User: The target is a DUF3820 family protein from Mucilaginibacter.

Target sequence: MENITPNPQVLIDIVQTRMPYGKYKGTIIADIPISYLEWMAGKGFTKDKLGMLLSTTFEIKTNGLSEILFMVKKNLAQANKGSK

Starting nanobody, numbered sequentially along the chain: EVQLLESGGGEVQPGGSLRLSCAASGFISNVYLMSWYRQAPGKQREWVSTIFSDGSTLYAESVKGRFTISRDNAKNTLYLQMSSLRAEDTAVYYCAKFGWDPRSDYGHRRLISYWGQGTLVTVKP

This is the structural model for those sequences.
């Protein structure tokens, strides 16, 4: 049975994936301003993994969860220093 | 309609401890993360701590080392153990649960949120 809630891998992807095009090309998706994400939401996000990461980021920021993205980044940076 | 209920708030002396609980009135599926927030009088609501579905945790710097978030999935209950309390921890504390709408697709991810009414924590001067 598939009763598994989504795991935090989506958040890890959001803080590690770079936007491949547009005004914020090369910017980590977690760092894209909410105003740009709002504009993209009005156009519709693409129906692929990139669209999922962008729409998830939009939902996180509009629900006041931006500090969680910052802390995920911080924790990943610390883990990379201490691990091979 | 499912509602979250916080309990365990009250008055405490500086350096004291409290344990907050957050129970749901019914079953909530697809919960991705659960969080505590707090709001002091005249201030914006601030994030305190989060626990994810895989058990990993995050804390705001202002509470790290003093607060511990935990959950009991069998009782469908979220906890916040607070210790070394300070006057600046005085606030109404809210629990929140967040899940992804199972009808979501790649181009439209919907976050469903459930919020409690809050429980007051007062740390006396």
């Amino acid at each position: 049975m598939e009763n598994i809630t989504p795991n935090p891998q989506v958040l890890i992807d959001i803080v590690q994936t770079r936007m491949p095009y547009g005004k914020y090309k090369g910017t980590i998706i977690a760092d894209i301003p909410i105003s740009y994400l709002e504009w993209m939401a009005g156009k519709g996000f693409t129906k692929d993994k990139l669209g999922m990461l962008l729409s998830t980021t939009f939902e996180i920021k509009t629900n006041g969860l931006s500090e969680i993205l910052f802390m995920v980044k911080k924790n990943l940076a610390q883990a990379n220093k201490g691990s091979k | 309609e499912v509602q979250l209920l916080e309990s365990g708030g009250g008055e405490v002396q500086p350096g004291g401890s409290l344990r907050l609980s957050c129970a749901a009135s019914g079953f909530i599926s697809n919960v991705y993360l659960m969080s505590w927030y707090r709001q002091a009088p005249g201030k914006q609501r601030e994030w305190v701590s989060t626990i994810f579905s895989d058990g990993s945790t995050l804390y705001a710097e202002s509470v790290k080392g003093r607060f511990t978030i935990s959950r009991d999935n069998a009782k469908n209950t979220l906890y916040l153990q607070m210790s070394s309390l300070r006057a600046e921890d005085t606030a109404v504390y809210y629990c929140a649960k967040f899940g992804w709408d199972p009808r979501s697709d790649y181009g439209h991810r919907r976050l469903i949120s459930y919020w409690g009414q809050g429980t007051l924590v007062t740390v006396k001067p």

Expert: All the structures and binding effects described here come from computation rather than measurement.

User: What does p.Gly107Pro do in the binder's CDR3?

Expert: Predicted binding is reduced. Binder Gly107 only brushes target Phe45, Thr46, Lys47 and Ser55. Proline restricts the backbone much more than glycine does, which may not suit the loop in this sequence context, but the variant has no reliable pose to check that against. The starting design remains the running best.

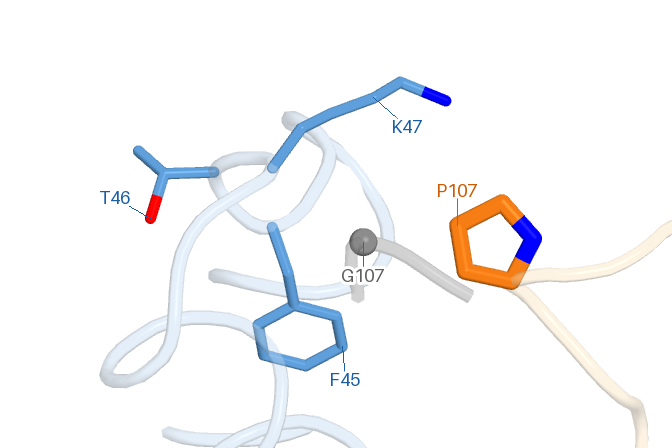
Binder p.Gly107Pro is overlaid on the earlier pose near target Phe45, Thr46 and Lys47, with the old residue gray, the new one orange and target residues blue. In every panel, a dashed line is a polar contact in that particular model; the text goes by what most predictions agree on, which may be fewer bonds.

User: What about the CDR3 pair p.Phe98His/p.Gly107Pro?

Expert: This variant ranks worse than the start. Besides stiffening the loop, it replaces binder Phe98, which rests against target Leu65, with a smaller, more polar ring. The complex cannot be modelled with confidence, so the new contacts are unknown, and the pair is set aside.

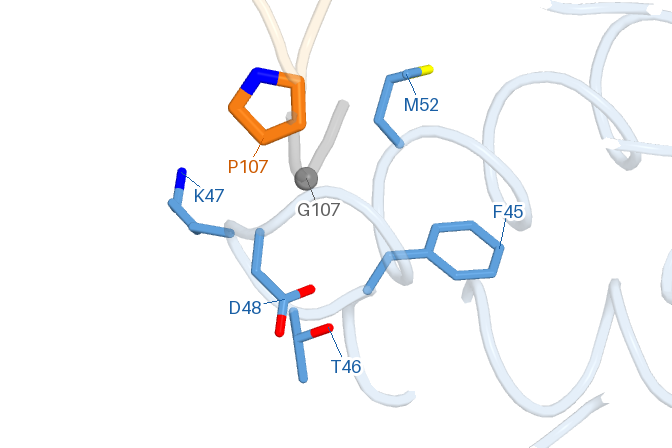
Binder p.Gly107Pro is overlaid on the earlier pose beside target Phe45, Lys47, Asp48 and Met52.

User: How does p.Tyr106His/p.Gly107Lys fare, also in CDR3?

Expert: Computed binding goes down. Binder Tyr106 lies against target Lys47, Asp48 and Met52, and its backbone hydrogen-bonds to Met52 and Ser55. Histidine offers less packing surface, and a lysine at 107 could bring positive charge close to target Lys47. Either might matter, but the pose is uncertain and the two effects cannot be separated.

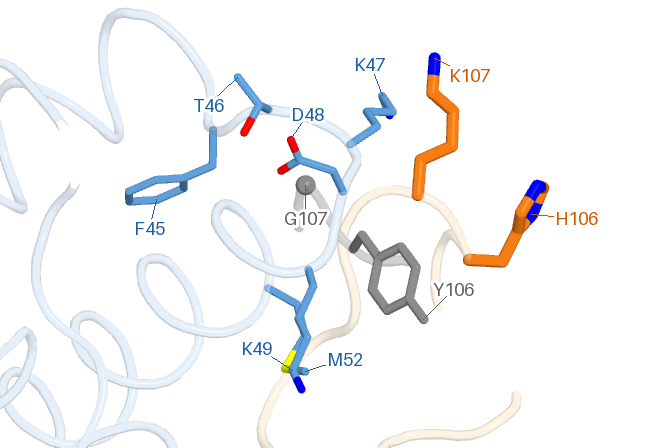
Binder p.Tyr106His/p.Gly107Lys is overlaid on the earlier pose near target Lys47, Asp48 and Met52.

User: And p.Phe98His alone?

Expert: It is predicted to be harmful in the starting design, which stays the running best. Histidine may be a poorer partner than phenylalanine for target Leu65 in this setting, although no dependable pose emerges to show where its ring goes.

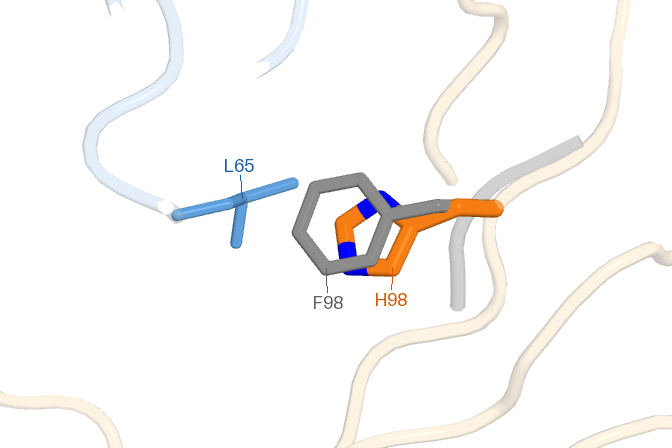
Binder p.Phe98His is shown with target Leu65.

User: What happens with p.Tyr32Leu/p.Ser113Gly, in CDR1 and CDR3?

Expert: Predicted binding is greatly improved, and this becomes the running best. Binder Tyr32 packs against target Pro6 and Asn7 and hydrogen-bonds to the Asn7 backbone, whereas Leu32 merely grazes target Leu11. Binder residue 113 has only slight contact with target Asn63, as either serine or glycine.

These contacts do not explain the gain. A smaller residue at 32 or a freer backbone at 113 may let the binder settle better, but neither can be credited alone. Both are carried forward.

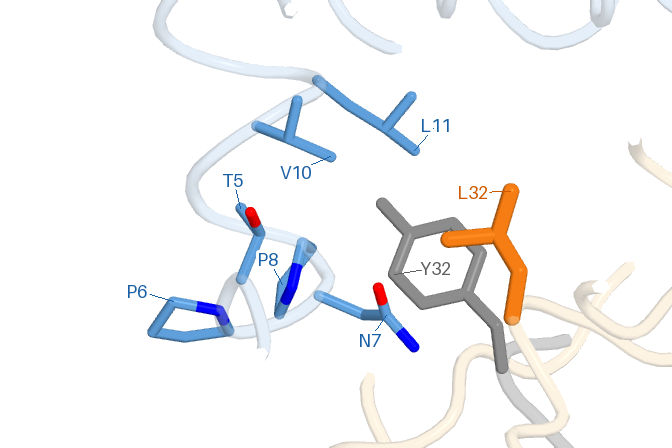
Binder p.Tyr32Leu is shown near target Pro6, Asn7, Pro8 and Leu11.

User: On that background, what does p.Leu111Tyr do in CDR3?

Expert: Predicted affinity is much lower. Binder Leu111 sits against Glu59 and Asn63 on a target helix, and its backbone hydrogen-bonds to both. Tyrosine's longer, rigid side chain may not fit at such close range and could pull those backbone bonds apart. That is an inference, since the variant cannot be placed reliably.

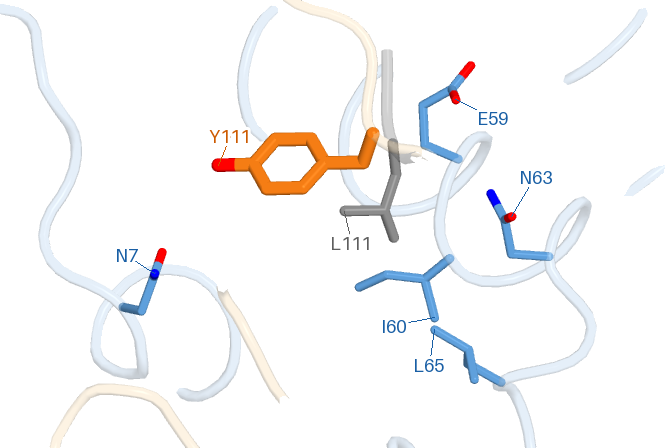
Binder p.Leu111Tyr is overlaid on the earlier pose beside target Glu59, Ile60 and Asn63.

User: What about p.Leu32Gly in CDR1?

Expert: It ranks far worse, with no trustworthy pose. The light contact between binder Leu32 and target Leu11 hardly accounts for so large a drop. Glycine removes the side chain and loosens the backbone, so leucine may be helping to hold CDR1 in shape.

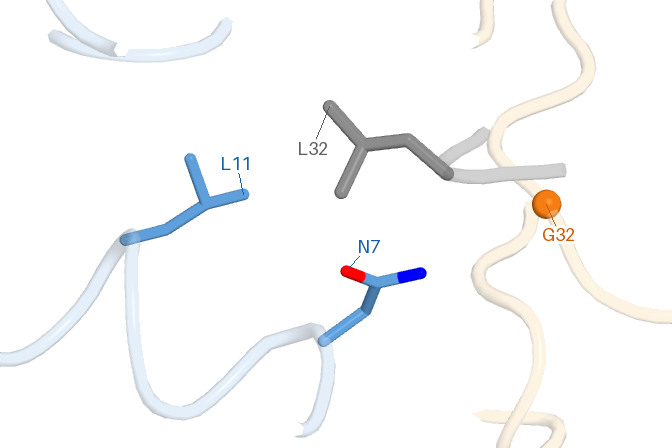
Binder p.Leu32Gly is overlaid on the earlier pose near target Asn7 and Leu11.

User: How does p.Thr50Met in CDR2 compare?

Expert: Computed binding goes down sharply. Binder Thr50 meets Ile68 on a target helix, a residue that binder Leu33 and Trp47 also contact. Methionine suits isoleucine chemically, but it may be too long for this shared space. Where it would lie is unresolved.

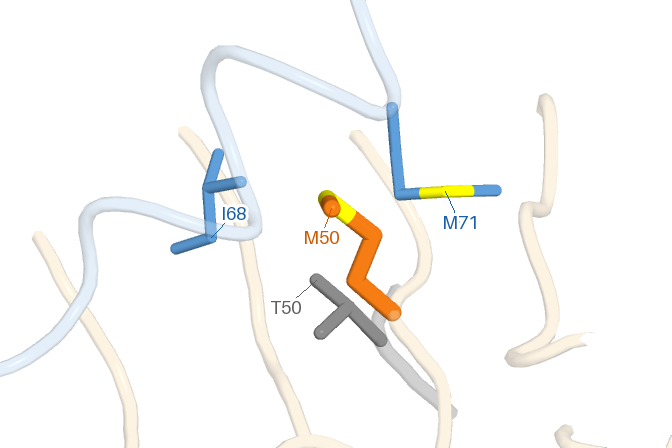
Binder p.Thr50Met is shown with target Ile68 and Met71.

User: And p.Trp100Leu in CDR3?

Expert: This substitution is predicted to be very harmful. Binder Trp100 lies against the helical target residues Thr56 and Glu59. A broad indole ring can cover the carbon portions of such polar side chains, and leucine probably cannot span the same surface. The variant has no convincing bound arrangement.

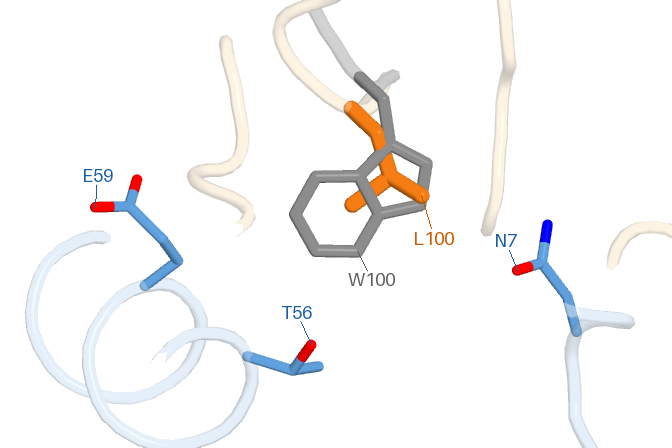
Binder p.Trp100Leu is overlaid on the earlier pose beside target Asn7, Thr56 and Glu59.

User: What does the CDR3 combination p.Trp100Leu/p.His108Phe give?

Expert: Predicted binding is greatly reduced relative to the running best. The tryptophan ring is again removed, while binder His108, which only skims target Lys47, loses its side chain's ability to form hydrogen bonds. The pose is uncertain. Phenylalanine does not rescue Leu100, but its own effect is not isolated.

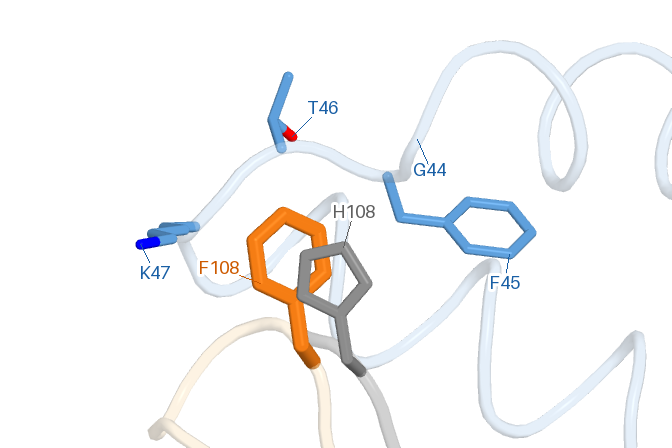
Binder p.His108Phe is shown near target Phe45, Thr46 and Lys47.

User: What about p.Phe98Asn/p.Arg110Asn, in the same loop?

Expert: The pair ranks far worse. In the running best, binder Phe98 packs against target Asn63 and Leu65, and binder Arg110 just reaches target Glu59. The asparagines remove a ring from one site and a positive charge near an acidic residue from the other. Either loss could contribute, and the new contacts cannot be assigned.

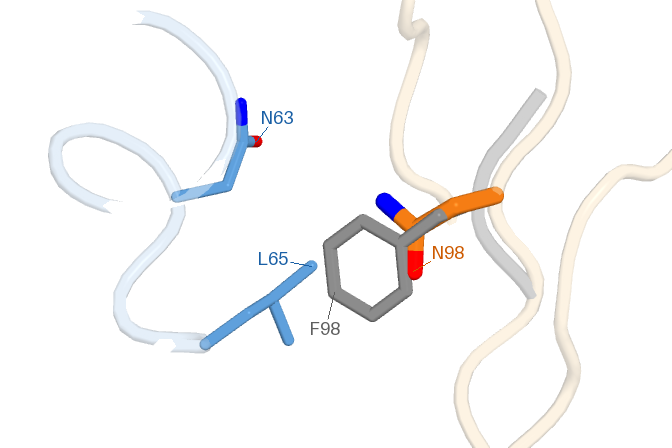
Binder p.Phe98Asn is overlaid on the earlier pose beside target Asn63 and Leu65.

User: How does p.Leu33Lys in CDR1 turn out?

Expert: Its predicted affinity is far lower. Binder Leu33 makes a hydrophobic contact with target Ile68. Lysine would bring a charge to this nonpolar patch, where shedding its surrounding water is likely to be costly, though no firm pose is available to confirm it.

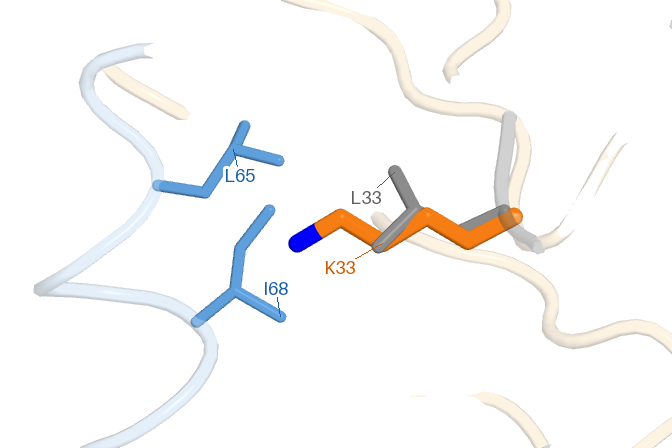
Binder p.Leu33Lys is overlaid on the earlier pose near target Leu65 and Ile68.

User: And p.Ser35Asp/p.Gly113Ser, in CDR1 and CDR3?

Expert: Computed binding goes down a long way. Binder Ser35 lightly touches target Ile68, as binder Gly113 does target Asn63, and neither replacement keeps a stable contact. The pose shifts, so binder Trp47 and Thr50 lose their packing against Ile68, and binder Phe98 loses Asn63. An aspartate near the hydrophobic patch is a plausible cause, but restoring serine at 113 may also contribute.

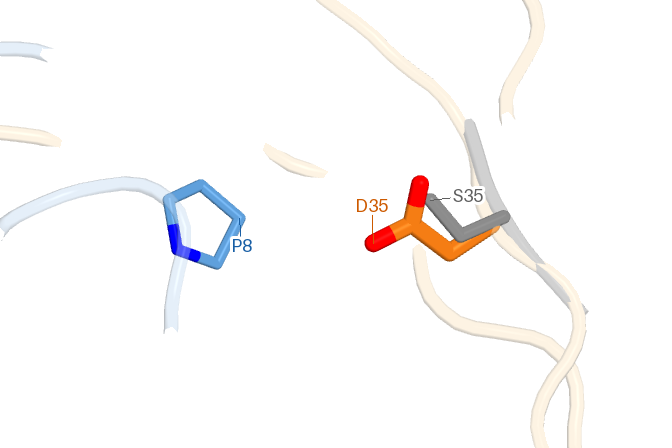
Binder p.Ser35Asp is shown with target Pro8, with the earlier binder overlaid on the variant's pose.

User: What is the effect of p.Ser53Phe in CDR2?

Expert: It is predicted to be strongly harmful. Binder Ser53 makes glancing contact with target Asn7, and a phenyl ring may be too bulky so near that stretch of chain. The variant's placement is unclear. The running best still carries only p.Tyr32Leu/p.Ser113Gly.

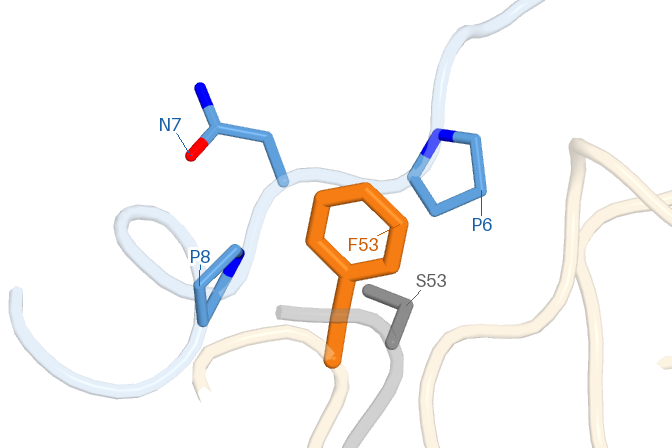
Binder p.Ser53Phe is shown beside target Pro6, Asn7 and Pro8.

User: What does p.Phe98His do on this background?

Expert: Here predicted binding is improved, and His98 joins the running best. Like the phenylalanine it replaces, it packs against target Asn63 and Leu65, so the contacts alone do not explain the gain. Histidine keeps a flat ring while adding polarity, which may suit Asn63. The same substitution ranks worse in the starting design, where Phe98 packs only against Leu65, so its value depends on the rest of the binder.

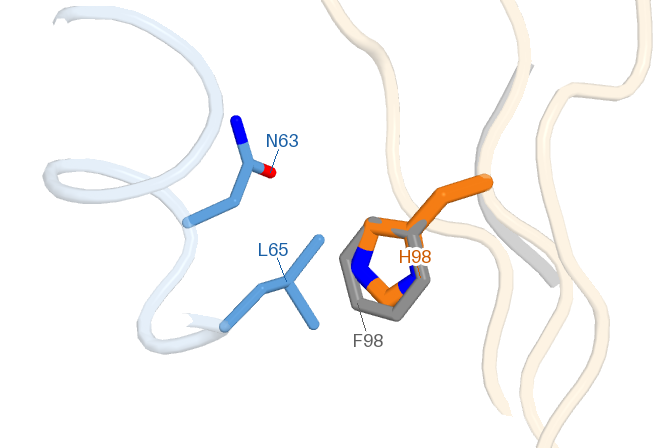
Binder p.Phe98His is shown with target Asn63 and Leu65.

User: And p.Gly107Pro added to that?

Expert: Predicted affinity is higher, making this the running best. Binder Gly107 only brushes target Phe45, Thr46 and Ser55, whereas Pro107 packs against target Lys47 and Met52. Next door, binder His108 gains packing with Phe45 and Ser55 and a hydrogen bond to the Thr46 backbone. In exchange, binder Trp100 leaves target Glu59, binder Tyr106 leaves Lys47, and binder Arg109 loses its hydrogen bond to target Thr56.

Proline may fix the loop in a shape that presents His108 well. Since His98 and Pro107 together rank worse in the starting design, their benefit appears to need Leu32, Gly113 or both.

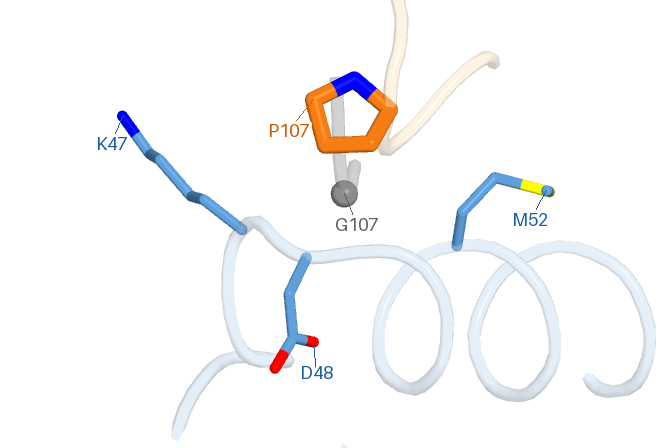
Binder p.Gly107Pro is shown near target Lys47, Asp48 and Met52, with the earlier binder overlaid on the variant's pose.

User: What about p.Asn30Asp in CDR1?

Expert: Predicted binding is essentially unchanged, and the substitution is not kept. Binder Asn30 rests against target Pro6, while Asp30 has no lasting contact. The salt bridge between binder Arg110 and target Glu59 also disappears, which suggests that neither interaction is decisive here.

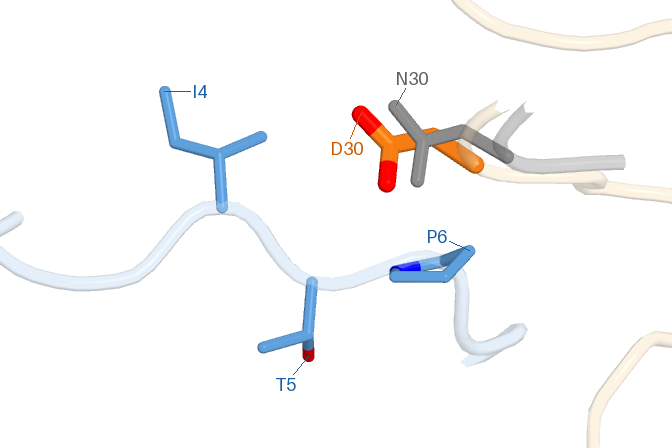
Binder p.Asn30Asp is shown near target Ile4, Thr5 and Pro6.

User: How does p.His98Tyr/p.Trp100Leu in CDR3 fare?

Expert: It ranks worse and is not carried forward. Binder His98 contacts target Asn63 and Leu65, and binder Trp100 contacts target Pro6 and Thr56. The variant adopts a different pose, with Tyr98 against target Pro8 and Leu100 against target Leu76. Enlarging one ring and removing the other may spoil the original fit, though their shares cannot be separated.

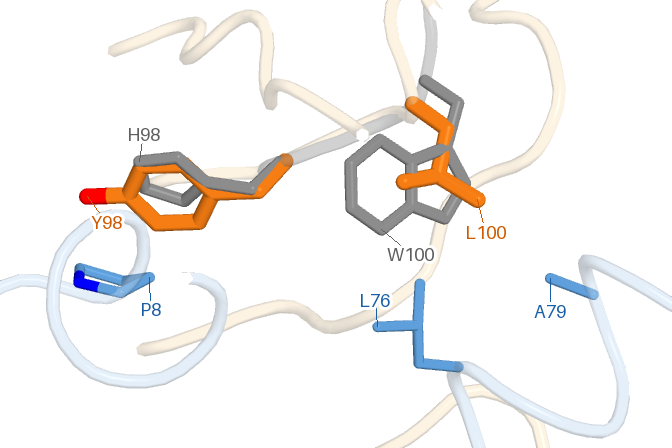
Binder p.His98Tyr/p.Trp100Leu is shown with target Pro8, Leu76 and Ala79, with the earlier binder overlaid on the variant's pose.

User: Which design is best overall?

Expert: The variant carrying p.Tyr32Leu/p.Phe98His/p.Gly107Pro/p.Ser113Gly comes out on top. It ranks far better than the start, and its interface is predicted with confidence.

Final sequence: EVQLLESGGGEVQPGGSLRLSCAASGFISNVLLMSWYRQAPGKQREWVSTIFSDGSTLYAESVKGRFTISRDNAKNTLYLQMSSLRAEDTAVYYCAKHGWDPRSDYPHRRLIGYWGQGTLVTVKP

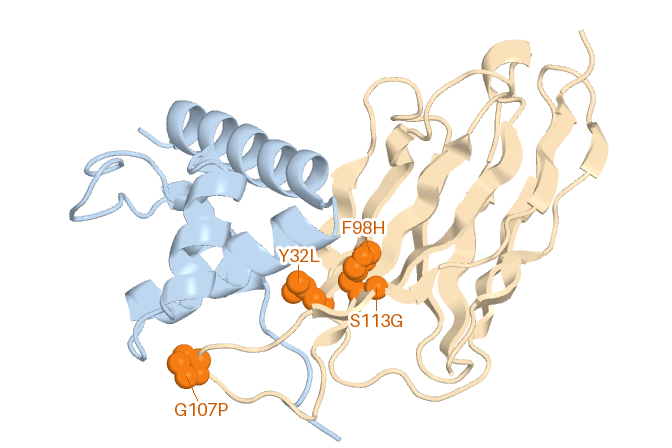
The final complex is shown with the target pale blue, the binder pale orange and the side chains that differ from the start as orange spheres.

User: What does this target want from a binder?

Expert: The predictions favor uncharged, well-fitted cover for the target's hydrophobic helical surface at Leu65, Ile68, Met71 and Val72. Binder Leu33, Trp47, Thr50, Phe52 and Leu58 supply it, with a nonpolar residue preferred at 33 and a compact one at 50. The roles of the other three rest on modelled contacts alone.

In CDR3, they favor a broad aromatic ring at 100 against target Pro6 and Thr56, and leucine at 111, whose backbone bonds to target Glu59 and Asn63. Binder Tyr106, Pro107 and His108 hold the region around target Phe45, Lys47 and Met52. The small polar ring of His98 and the rigid Pro107 are favored only in designs that already carry Leu32 and Gly113, so a substitution rejected in one background can merit another look.

The predictions disfavor extra bulk at binder positions 50, 53 and 111, glycine at 32, leucine at 100, and charge near target Ile68, most clearly at binder position 33.